Engineer: The surface this minibinder covers is a stretch of loops, mixing aromatic, aliphatic and polar side chains, on a sialic acid O-acetyltransferase from the FCB group.

The target sequence is MKQLIIIGARGWGREVYASFKETEDVKSGKITIKGFLDSKADAFENLRGKYPPILCSPEDYEIQSDDIFFVAMGDPKWRKHYAEMFELKGAHFYTYISPDAFVNQTALIGEGSYVARWCAVSDNVKLGKHTLVHPYTCIGHDAEVHDYGTLLTGVFMGGGAIVGEESQMSPKSMIIPHKKIGRNVMVGAGSVVIRNVKDDTSVHGNPAKKIEM

The starting binder is DDDDDDDDEELMILYELMQKAMDKLEDYIEENPSQYSPEQIGSKYSKLDEAMEDFDIEALIEFIESI

The two are predicted to dock like this:
């Protein structure tokens, strides 16, 4: 019997809860959602929903033997920060794949990753650990999303394309086949990446061009 | 400087049609969310992926008109 703890009690954390409570693991009682971790103890104040309790801040939580975690941070930097903190303490992470997503049986999906509804994860795709794939996103055959990679709503990755570690593709952006986005890249909403993008770069537009942040 | 790549009008048309096709597929799914199996959704995305890889503007137009 596993006790699931969601790290992050903000908007994305509440969406994660909504997805997880409808899983067969939770409905059958194999997993119980124990609660959230967040420094903001009143994060649920004035909300209409009912949520499991905010137990404490992530920094103060003492891991128990039946605990399993999910890092519900949209920002890849914060997601990596808390994932690494809990990994050092020996934590294990829940991996979520929506029943409404198409995921080819040859795909590899790393621990702690989230694949939302109405996505396609094609043949021979590799998703690293703690990746986040929002609804309506298509990941073409042989494509890769490295650790902490983040694909927001309606993203398209052409076949063989690569999204590097901690990089984010904003809503409705796309990358054409066989091109690579390096580490720690930000692709602006609606952008079309037609060239390789170097590490630590922000790009925007159609075609996407480097912008100063 | 990448002006030569930026000025390829045929490629810009391809990418704009791809964006439109993705938007239209999203609307199609949203109107009838319980109607589609994951395999049907995957099949539709596969057609778009192939059209992009083959630079097939006609296939994108046909896709957009079919849904």
């Amino acid at each position: 019997m596993k006790q699931l703890i969601i790290i992050g009690a903000r908007g994305w954390g509440r969406e994660v809860y909504a997805s997880f409570k409808e899983t067969e693991d939770v409905k059958s009682g194999k997993i119980t959602i124990k609660g959230f971790l967040d420094s903001k103890a009143d994060a649920f104040e004035n909300l209409r929903g009912k949520y499991p309790p905010i137990l404490c801040s992530p920094e103060d939580y003492e891991i128990q033997s039946d605990d399993i975690f999910f890092v519900a941070m949209g920002d890849p930097k914060w997601r990596k920060h808390y994932a690494e903190m809990f990994e050092l303490k020996g934590a294990h992470f829940y991996t979520y794949i929506s029943p409404d997503a198409f995921v080819n049986q040859t795909a590899l999906i790393g621990e702690g990753s989230y694949v939302a509804r109405w996505c396609a994860v094609s043949d021979n795709v590799k998703l690293g650990k703690h990746t986040l794939v929002h609804p309506y996103t298509c990941i073409g055959h042989d494509a890769e999303v490295h650790d902490y990679g983040t694909l927001l709503t309606g993203v398209f990755m052409g076949g063989g394309a690569i999204v590097g570690e901690e990089s984010q593709m904003s809503p409705k952006s796309m990358i054409i086949p066989h091109k690579k986005i390096g580490r720690n890249v930000m692709v602006g909403a609606g952008s079309v990446v037609i060239r390789n993008v170097k590490d630590d770069t922000s790009v925007h537009g159609n075609p996407a061009k480097k912008i100063e942040m | 400087d990448d002006d030569d790549d930026d000025d390829d009008e045929e490629l810009m048309i391809l990418y704009e049609l791809m964006q439109k096709a993705m938007d239209k597929l999203e609307d199609y799914i949203e109107e009838n969310p319980s109607q589609y199996s994951p395999e049907q959704i995957g099949s539709k995305y596969s057609k778009l992926d192939e059209a992009m890889e083959d630079f097939d503007i006609e296939a994108l137009i046909e896709f957009i008109e079919s849904i």

Analyst: The binder lays two helices across those loops. All structures and outcomes here are computed and would need experimental confirmation.

Engineer: True or false: replacing binder Asp2 with Gln, Tyr15 with Leu and Met52 with Tyr would cost some binding.

Analyst: True, the predicted loss is large. In the first helix, Tyr15 spans the target's Ile176, Val192 and Ile194, while the smaller Leu reaches only Val192. In the second, Tyr52 trades target Phe156 for Ile176. Position 2 makes no lasting contact, so lost hydrophobic packing is the likely cause.

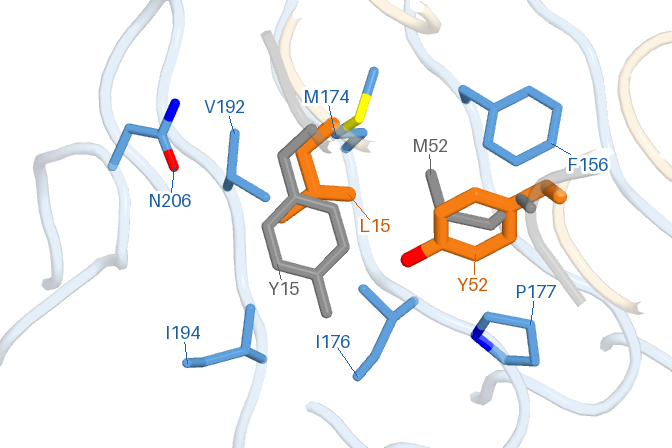
Tyr15 to Leu and Met52 to Tyr near Phe156, Ile176 and Val192, with old side chains gray, new ones orange and target residues blue. Only one of the repeated predictions is pictured each time, with dashes for its possible hydrogen bonds; the text goes by what most predictions agree on, which may be fewer bonds.

Engineer: True or false: Asp5 to Trp, Ile41 to Lys, Gly42 to Leu and Tyr45 to Val would favor binding.

Analyst: False; predicted binding falls sharply, and the binder has no reliable placement. Ile41 originally rests on target Trp118, and Tyr45 on target Ala120 and Cys138. Adding charge and removing a ring there may spoil the second helix's fit.

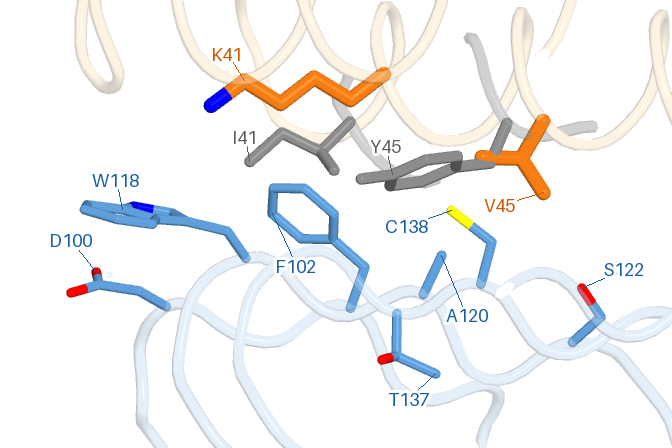
Tyr45 to Val and Ile41 to Lys near target Trp118, Ala120 and Cys138.

Engineer: Does Glu16 to Lys leave the target bound more firmly?

Analyst: Yes, more firmly in the prediction, and this becomes the working design. Glu16, in the first helix, only grazes target Asn206, and Lys has no steady partner. Binder Asp49 picks up target Gly140, but the contacts don't clearly explain the gain. Easing the binder's strong negative charge might help.

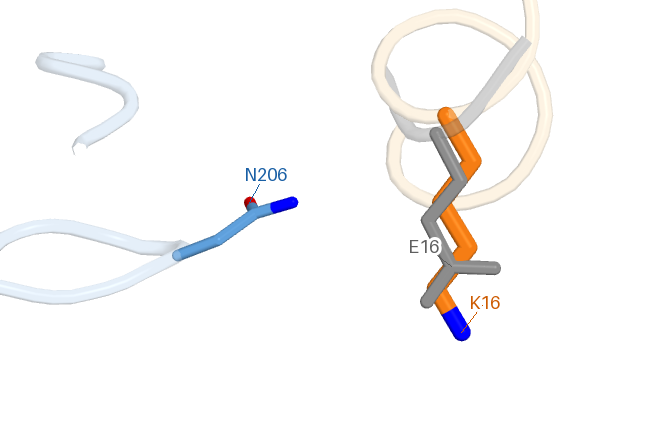
Glu16 to Lys beside target Asn206.

Engineer: Classify Ile41 to Tyr as affinity-enhancing, affinity-reducing or neutral.

Analyst: Affinity-reducing, as modelled. Tyr hydrogen-bonds to the backbone of target Trp118 and touches Ala120, but gives up Ile's packing on Trp118. Binder Pro33 loses Trp118 too. Despite new contacts elsewhere, nonpolar cover for that tryptophan seems more valuable.

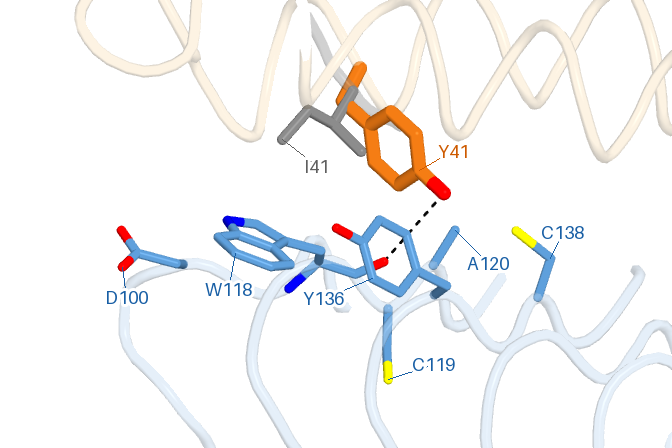
Ile41 to Tyr near target Trp118 and Ala120.

Engineer: Are Met12 to Ala, Ile29 to Leu and Glu53 to Asp together an improvement on the working design?

Analyst: No, a predicted step backward. Ala loses Met12's packing on target Asn206 and Pro207. Leu29 still covers target Trp118 and Tyr136, while the shorter Asp53 bonds to target His141 instead of His178. Their separate effects are unknown.

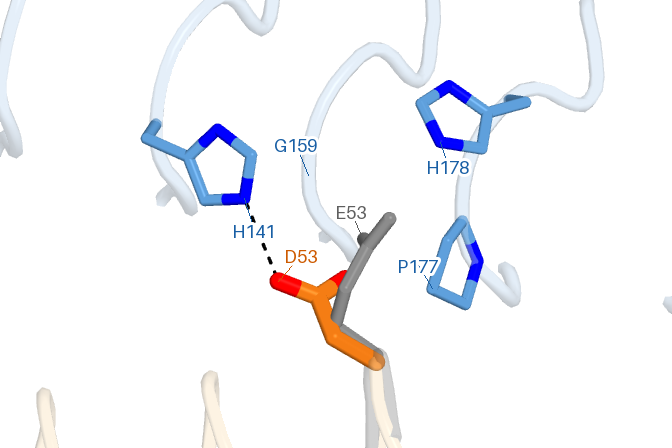
Glu53 to Asp near target His141 and His178.

Engineer: Does Glu30 to Met improve recognition of the target?

Analyst: No; predicted recognition is about the same, so Glu stays. Met keeps the packing on target Tyr136 without Glu's hydrogen bond, suggesting that bond is dispensable.

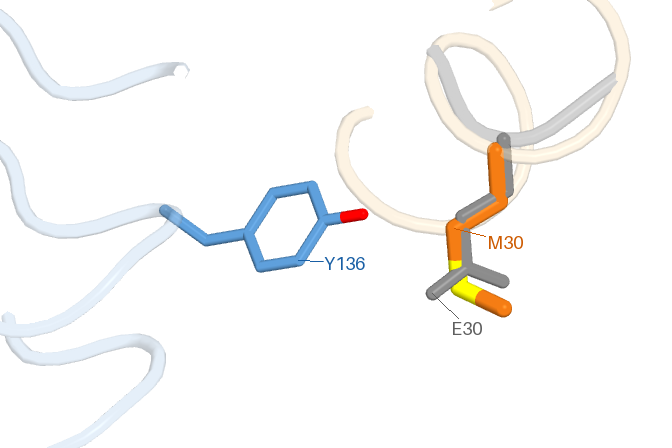
Glu30 to Met beside target Tyr136.

Engineer: True or false: Met22 to Ser, Ile29 to Val and Pro33 to Lys would cost some binding.

Analyst: True, much binding is predicted to go. Met22, midway along the first helix, rests on target Phe156, which little Ser hardly reaches. Val29 and Lys33 keep their partners, but binder Met18 loses Phe156 and Tyr15 loses Ile176 and Val192. The hydrophobic face appears to loosen.

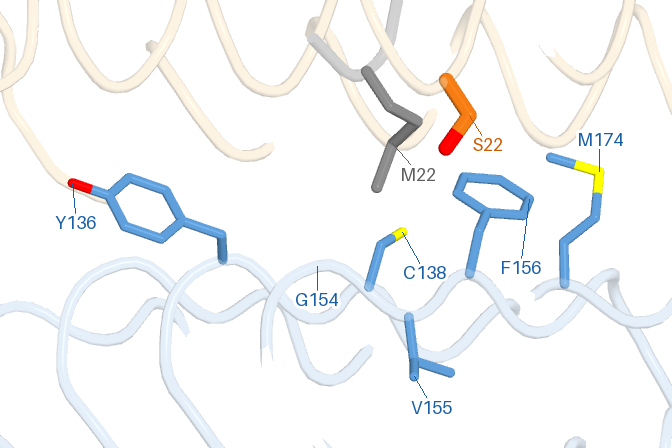
Met22 to Ser near target Gly154, Phe156 and Met174.

Engineer: True or false: Tyr15 to Leu, Met22 to Leu and Glu30 to Thr would favor binding.

Analyst: False; they would strongly disfavor predicted binding. Leu15 misses target Ile176, Leu22 keeps Phe156 and adds Met174, and Thr30 bonds to Tyr136 without packing on it. Leu15 is again a suspect, though it never appears alone.

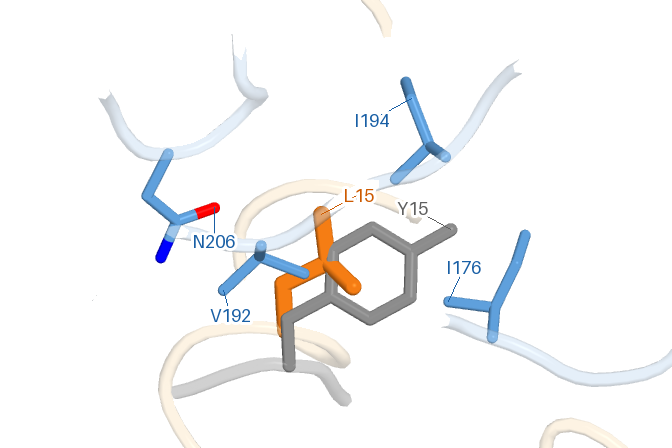
Tyr15 to Leu near target Ile176, Val192 and Ile194.

Engineer: Do Asp23 to Asn, Glu30 to Ala, Tyr36 to Leu and Asp49 to Glu give a firmer hold?

Analyst: Yes, the modelled hold is firmer, and all four enter the working design. Glu49, in the second helix, keeps Asp's contacts with target Gly140 and the His141 backbone, adding a hydrogen bond to Ser122 and packing on Cys138 and Phe156. Asn23 turns a salt bridge with target Lys172 into a hydrogen bond, Ala30 just brushes Tyr136, and position 36 stays off the target. Glu's extra reach is a plausible, unproven explanation.

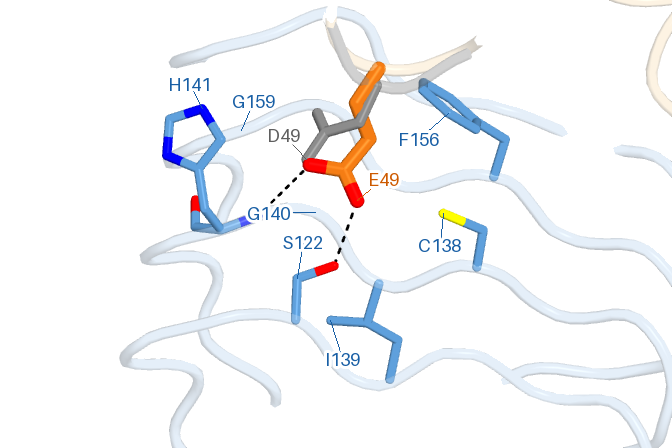
Asp49 to Glu among target Ser122, Cys138, Gly140, His141 and Phe156.

Engineer: How would you classify Gln19 to Ala, Glu26 to Val and Glu49 to Pro?

Analyst: Strongly affinity-reducing by prediction, with no dependable bound arrangement. They remove Gln19's hydrogen bonds to target Gly190 and Asn206, Glu26's salt bridge to Lys172, and Glu49's network. Proline may also distort the helix.

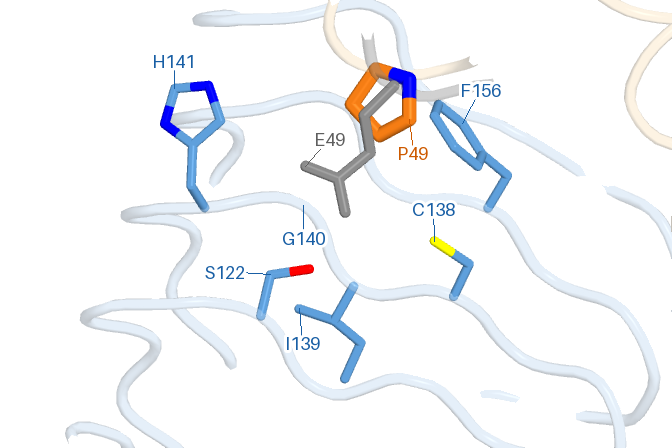
Glu49 to Pro near target Ser122, Gly140 and His141.

Engineer: Do Gln35 to Lys, Ser43 to Ala and Tyr45 to Phe improve on the working design?

Analyst: Yes, a predicted improvement, and all three carry forward. Phe45 gives up Tyr's hydrogen bonds to the target backbone at Trp118 and Tyr136, but packs on Tyr136 as well as Ala120 and Cys138. The site apparently needs no hydroxyl. The other replacements lack steady target contacts, though Ala43 could stabilize its helix.

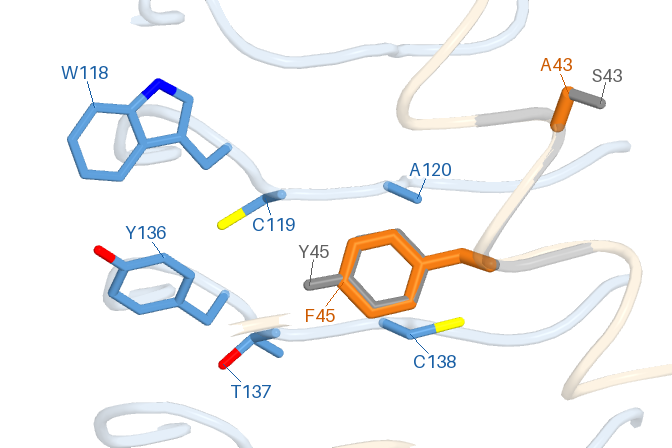
Tyr45 to Phe and Ser43 to Ala, with target Ala120, Tyr136 and Cys138.

Engineer: Do Asp5 to Asn, Asp6 to Thr, Ala30 to Glu and Phe45 to Leu improve recognition?

Analyst: No, computed recognition worsens greatly. Thr6 loses Asp's salt bridge to target Lys209 and packing on Pro207. Leu45 loses Tyr136, and binder Glu49 lets go of Ser122 and Cys138. Glu30's restored bond to Tyr136 evidently cannot compensate.

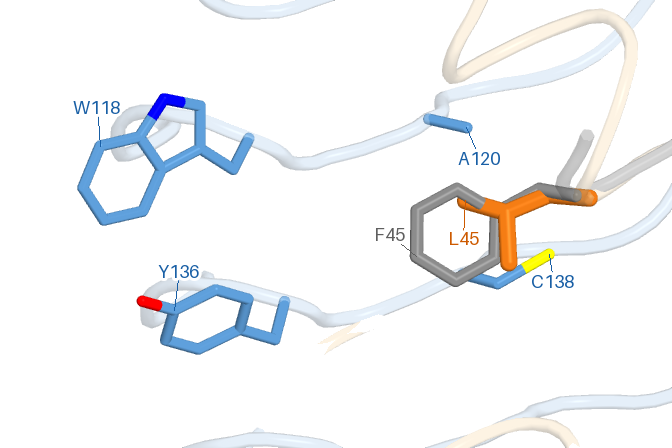
Phe45 to Leu near target Ala120, Tyr136 and Cys138.

Engineer: True or false: Glu26 to Ser, Ala30 to Val, Phe45 to Met and Leu48 to Ile would cost some binding.

Analyst: True, with a large predicted loss. Ser26 is too short to hold target Lys172 and Tyr136. Met45 trades Tyr136 for Thr137, and binder Glu49 again loses Ser122 and Cys138, hinting that the ring at 45 helps seat it. Val30 and Ile48 add packing on Tyr136 and Phe156 respectively, apparently too little.

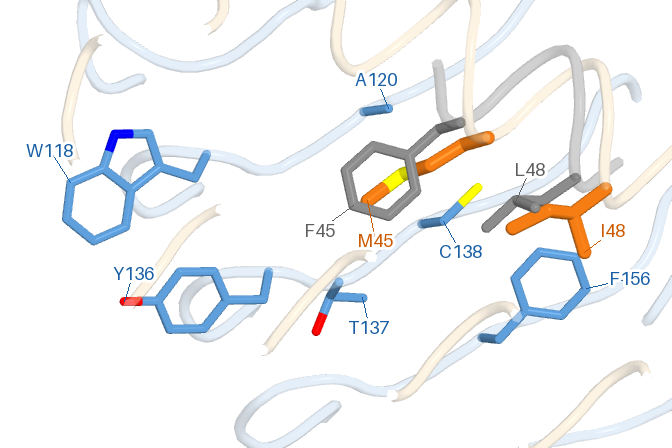
Phe45 to Met and Leu48 to Ile near target Tyr136, Cys138 and Phe156.

Engineer: True or false: Asp5 to Ile, Glu26 to Trp, Ile41 to Met and Phe45 to Leu would favor binding.

Analyst: False; predicted binding is far poorer, and the binder's position becomes uncertain. Bulky, uncharged Trp cannot replace Glu26's salt bridge to target Lys172, and the side chains covering Trp118 and Cys138 change too. No single cause can be assigned.

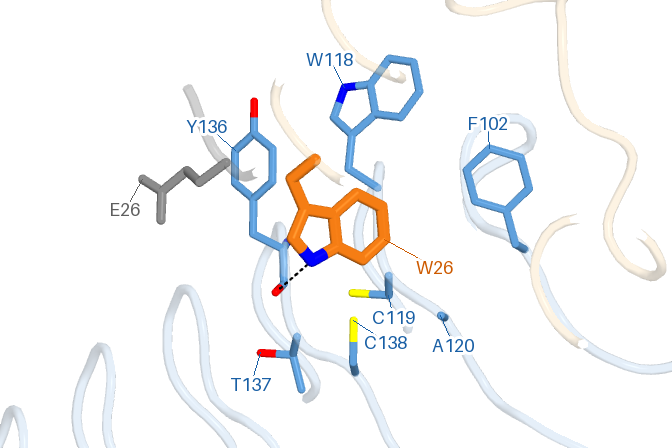
Glu26 to Trp near target Trp118 and Tyr136.

Engineer: Do Asp1 to Ser, Tyr15 to Phe and Met22 to Asn leave the target bound more firmly?

Analyst: No, much less firmly in the model. Position 1 stays free, and Phe15 retains only target Ile194. Asn22 bonds to the target's Gly154 backbone but puts a polar amide against Phe156 and Met174, both of which binder Met18 loses. Either interface replacement could be responsible.

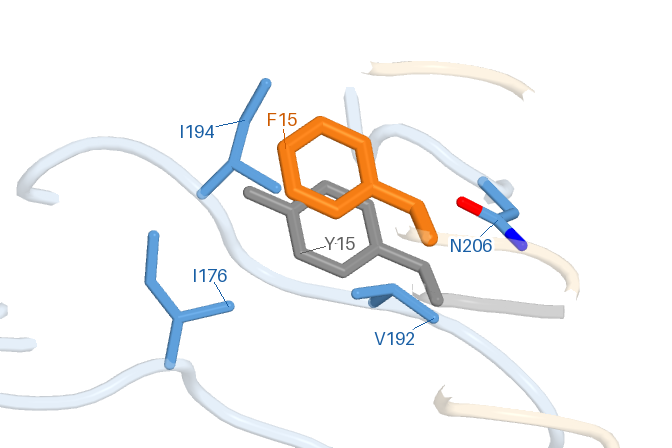
Tyr15 to Phe near target Ile176, Val192 and Ile194.

Engineer: Classify Met22 to Asn, Ile29 to Val and Ser34 to Asp.

Analyst: Strongly affinity-reducing, as computed. Asn22 bonds to Gly154 again, Val29 keeps Ile's partners, and position 34 stays clear of the target. Binder Met18 loses Phe156, and Tyr15 loses Ile176 and Val192, as with Ser22. A polar residue at 22 may unsettle this face, though Val29 accompanies both cases.

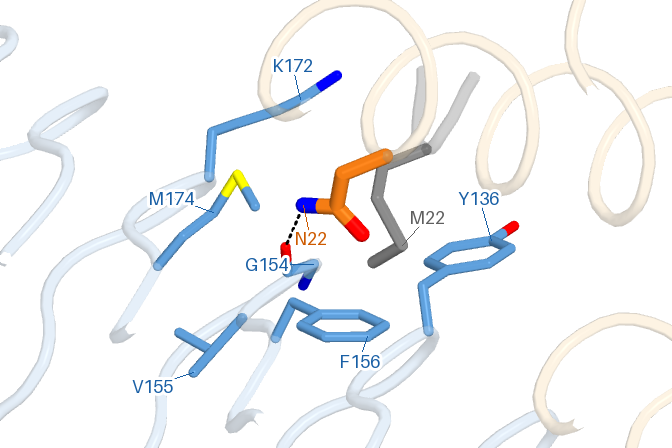
Met22 to Asn near target Gly154, Phe156 and Met174.

Engineer: Which design is best overall?

Analyst: The one carrying Lys16, Asn23, Ala30, Lys35, Leu36, Ala43, Phe45 and Glu49. It is predicted to bind far better than the start, with a confidently modelled interface.

Its sequence is DDDDDDDDEELMILYKLMQKAMNKLEDYIAENPSKLSPEQIGAKFSKLEEAMEDFDIEALIEFIESI

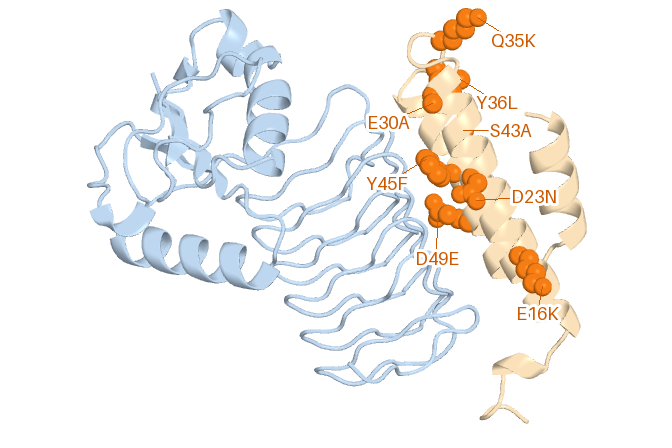
The final complex, with the target pale blue, the binder pale orange and side chains that differ from the start as orange spheres.

Engineer: What does this target want from a binder?

Analyst: The predictions favor broad hydrophobic cover. That means binder Tyr15 across target Ile176, Val192 and Ile194; Met18, Met22 and Met52 around Phe156; Ile29 and Ile41 on Trp118; and Phe45 against Ala120, Tyr136 and Cys138. They also favor polar anchors: binder Asp6 to target Lys209, Gln19 to Gly190 and Asn206, Glu26 to Lys172, and Glu49 to Ser122 and His141. Lys is preferred to Glu at 16, while position 30 is tolerant.

They disfavor Tyr at 41 and, less certainly because those replacements come in groups, smaller side chains at 15, polar ones at 22, nonaromatic ones at 45 and removal of the anchors.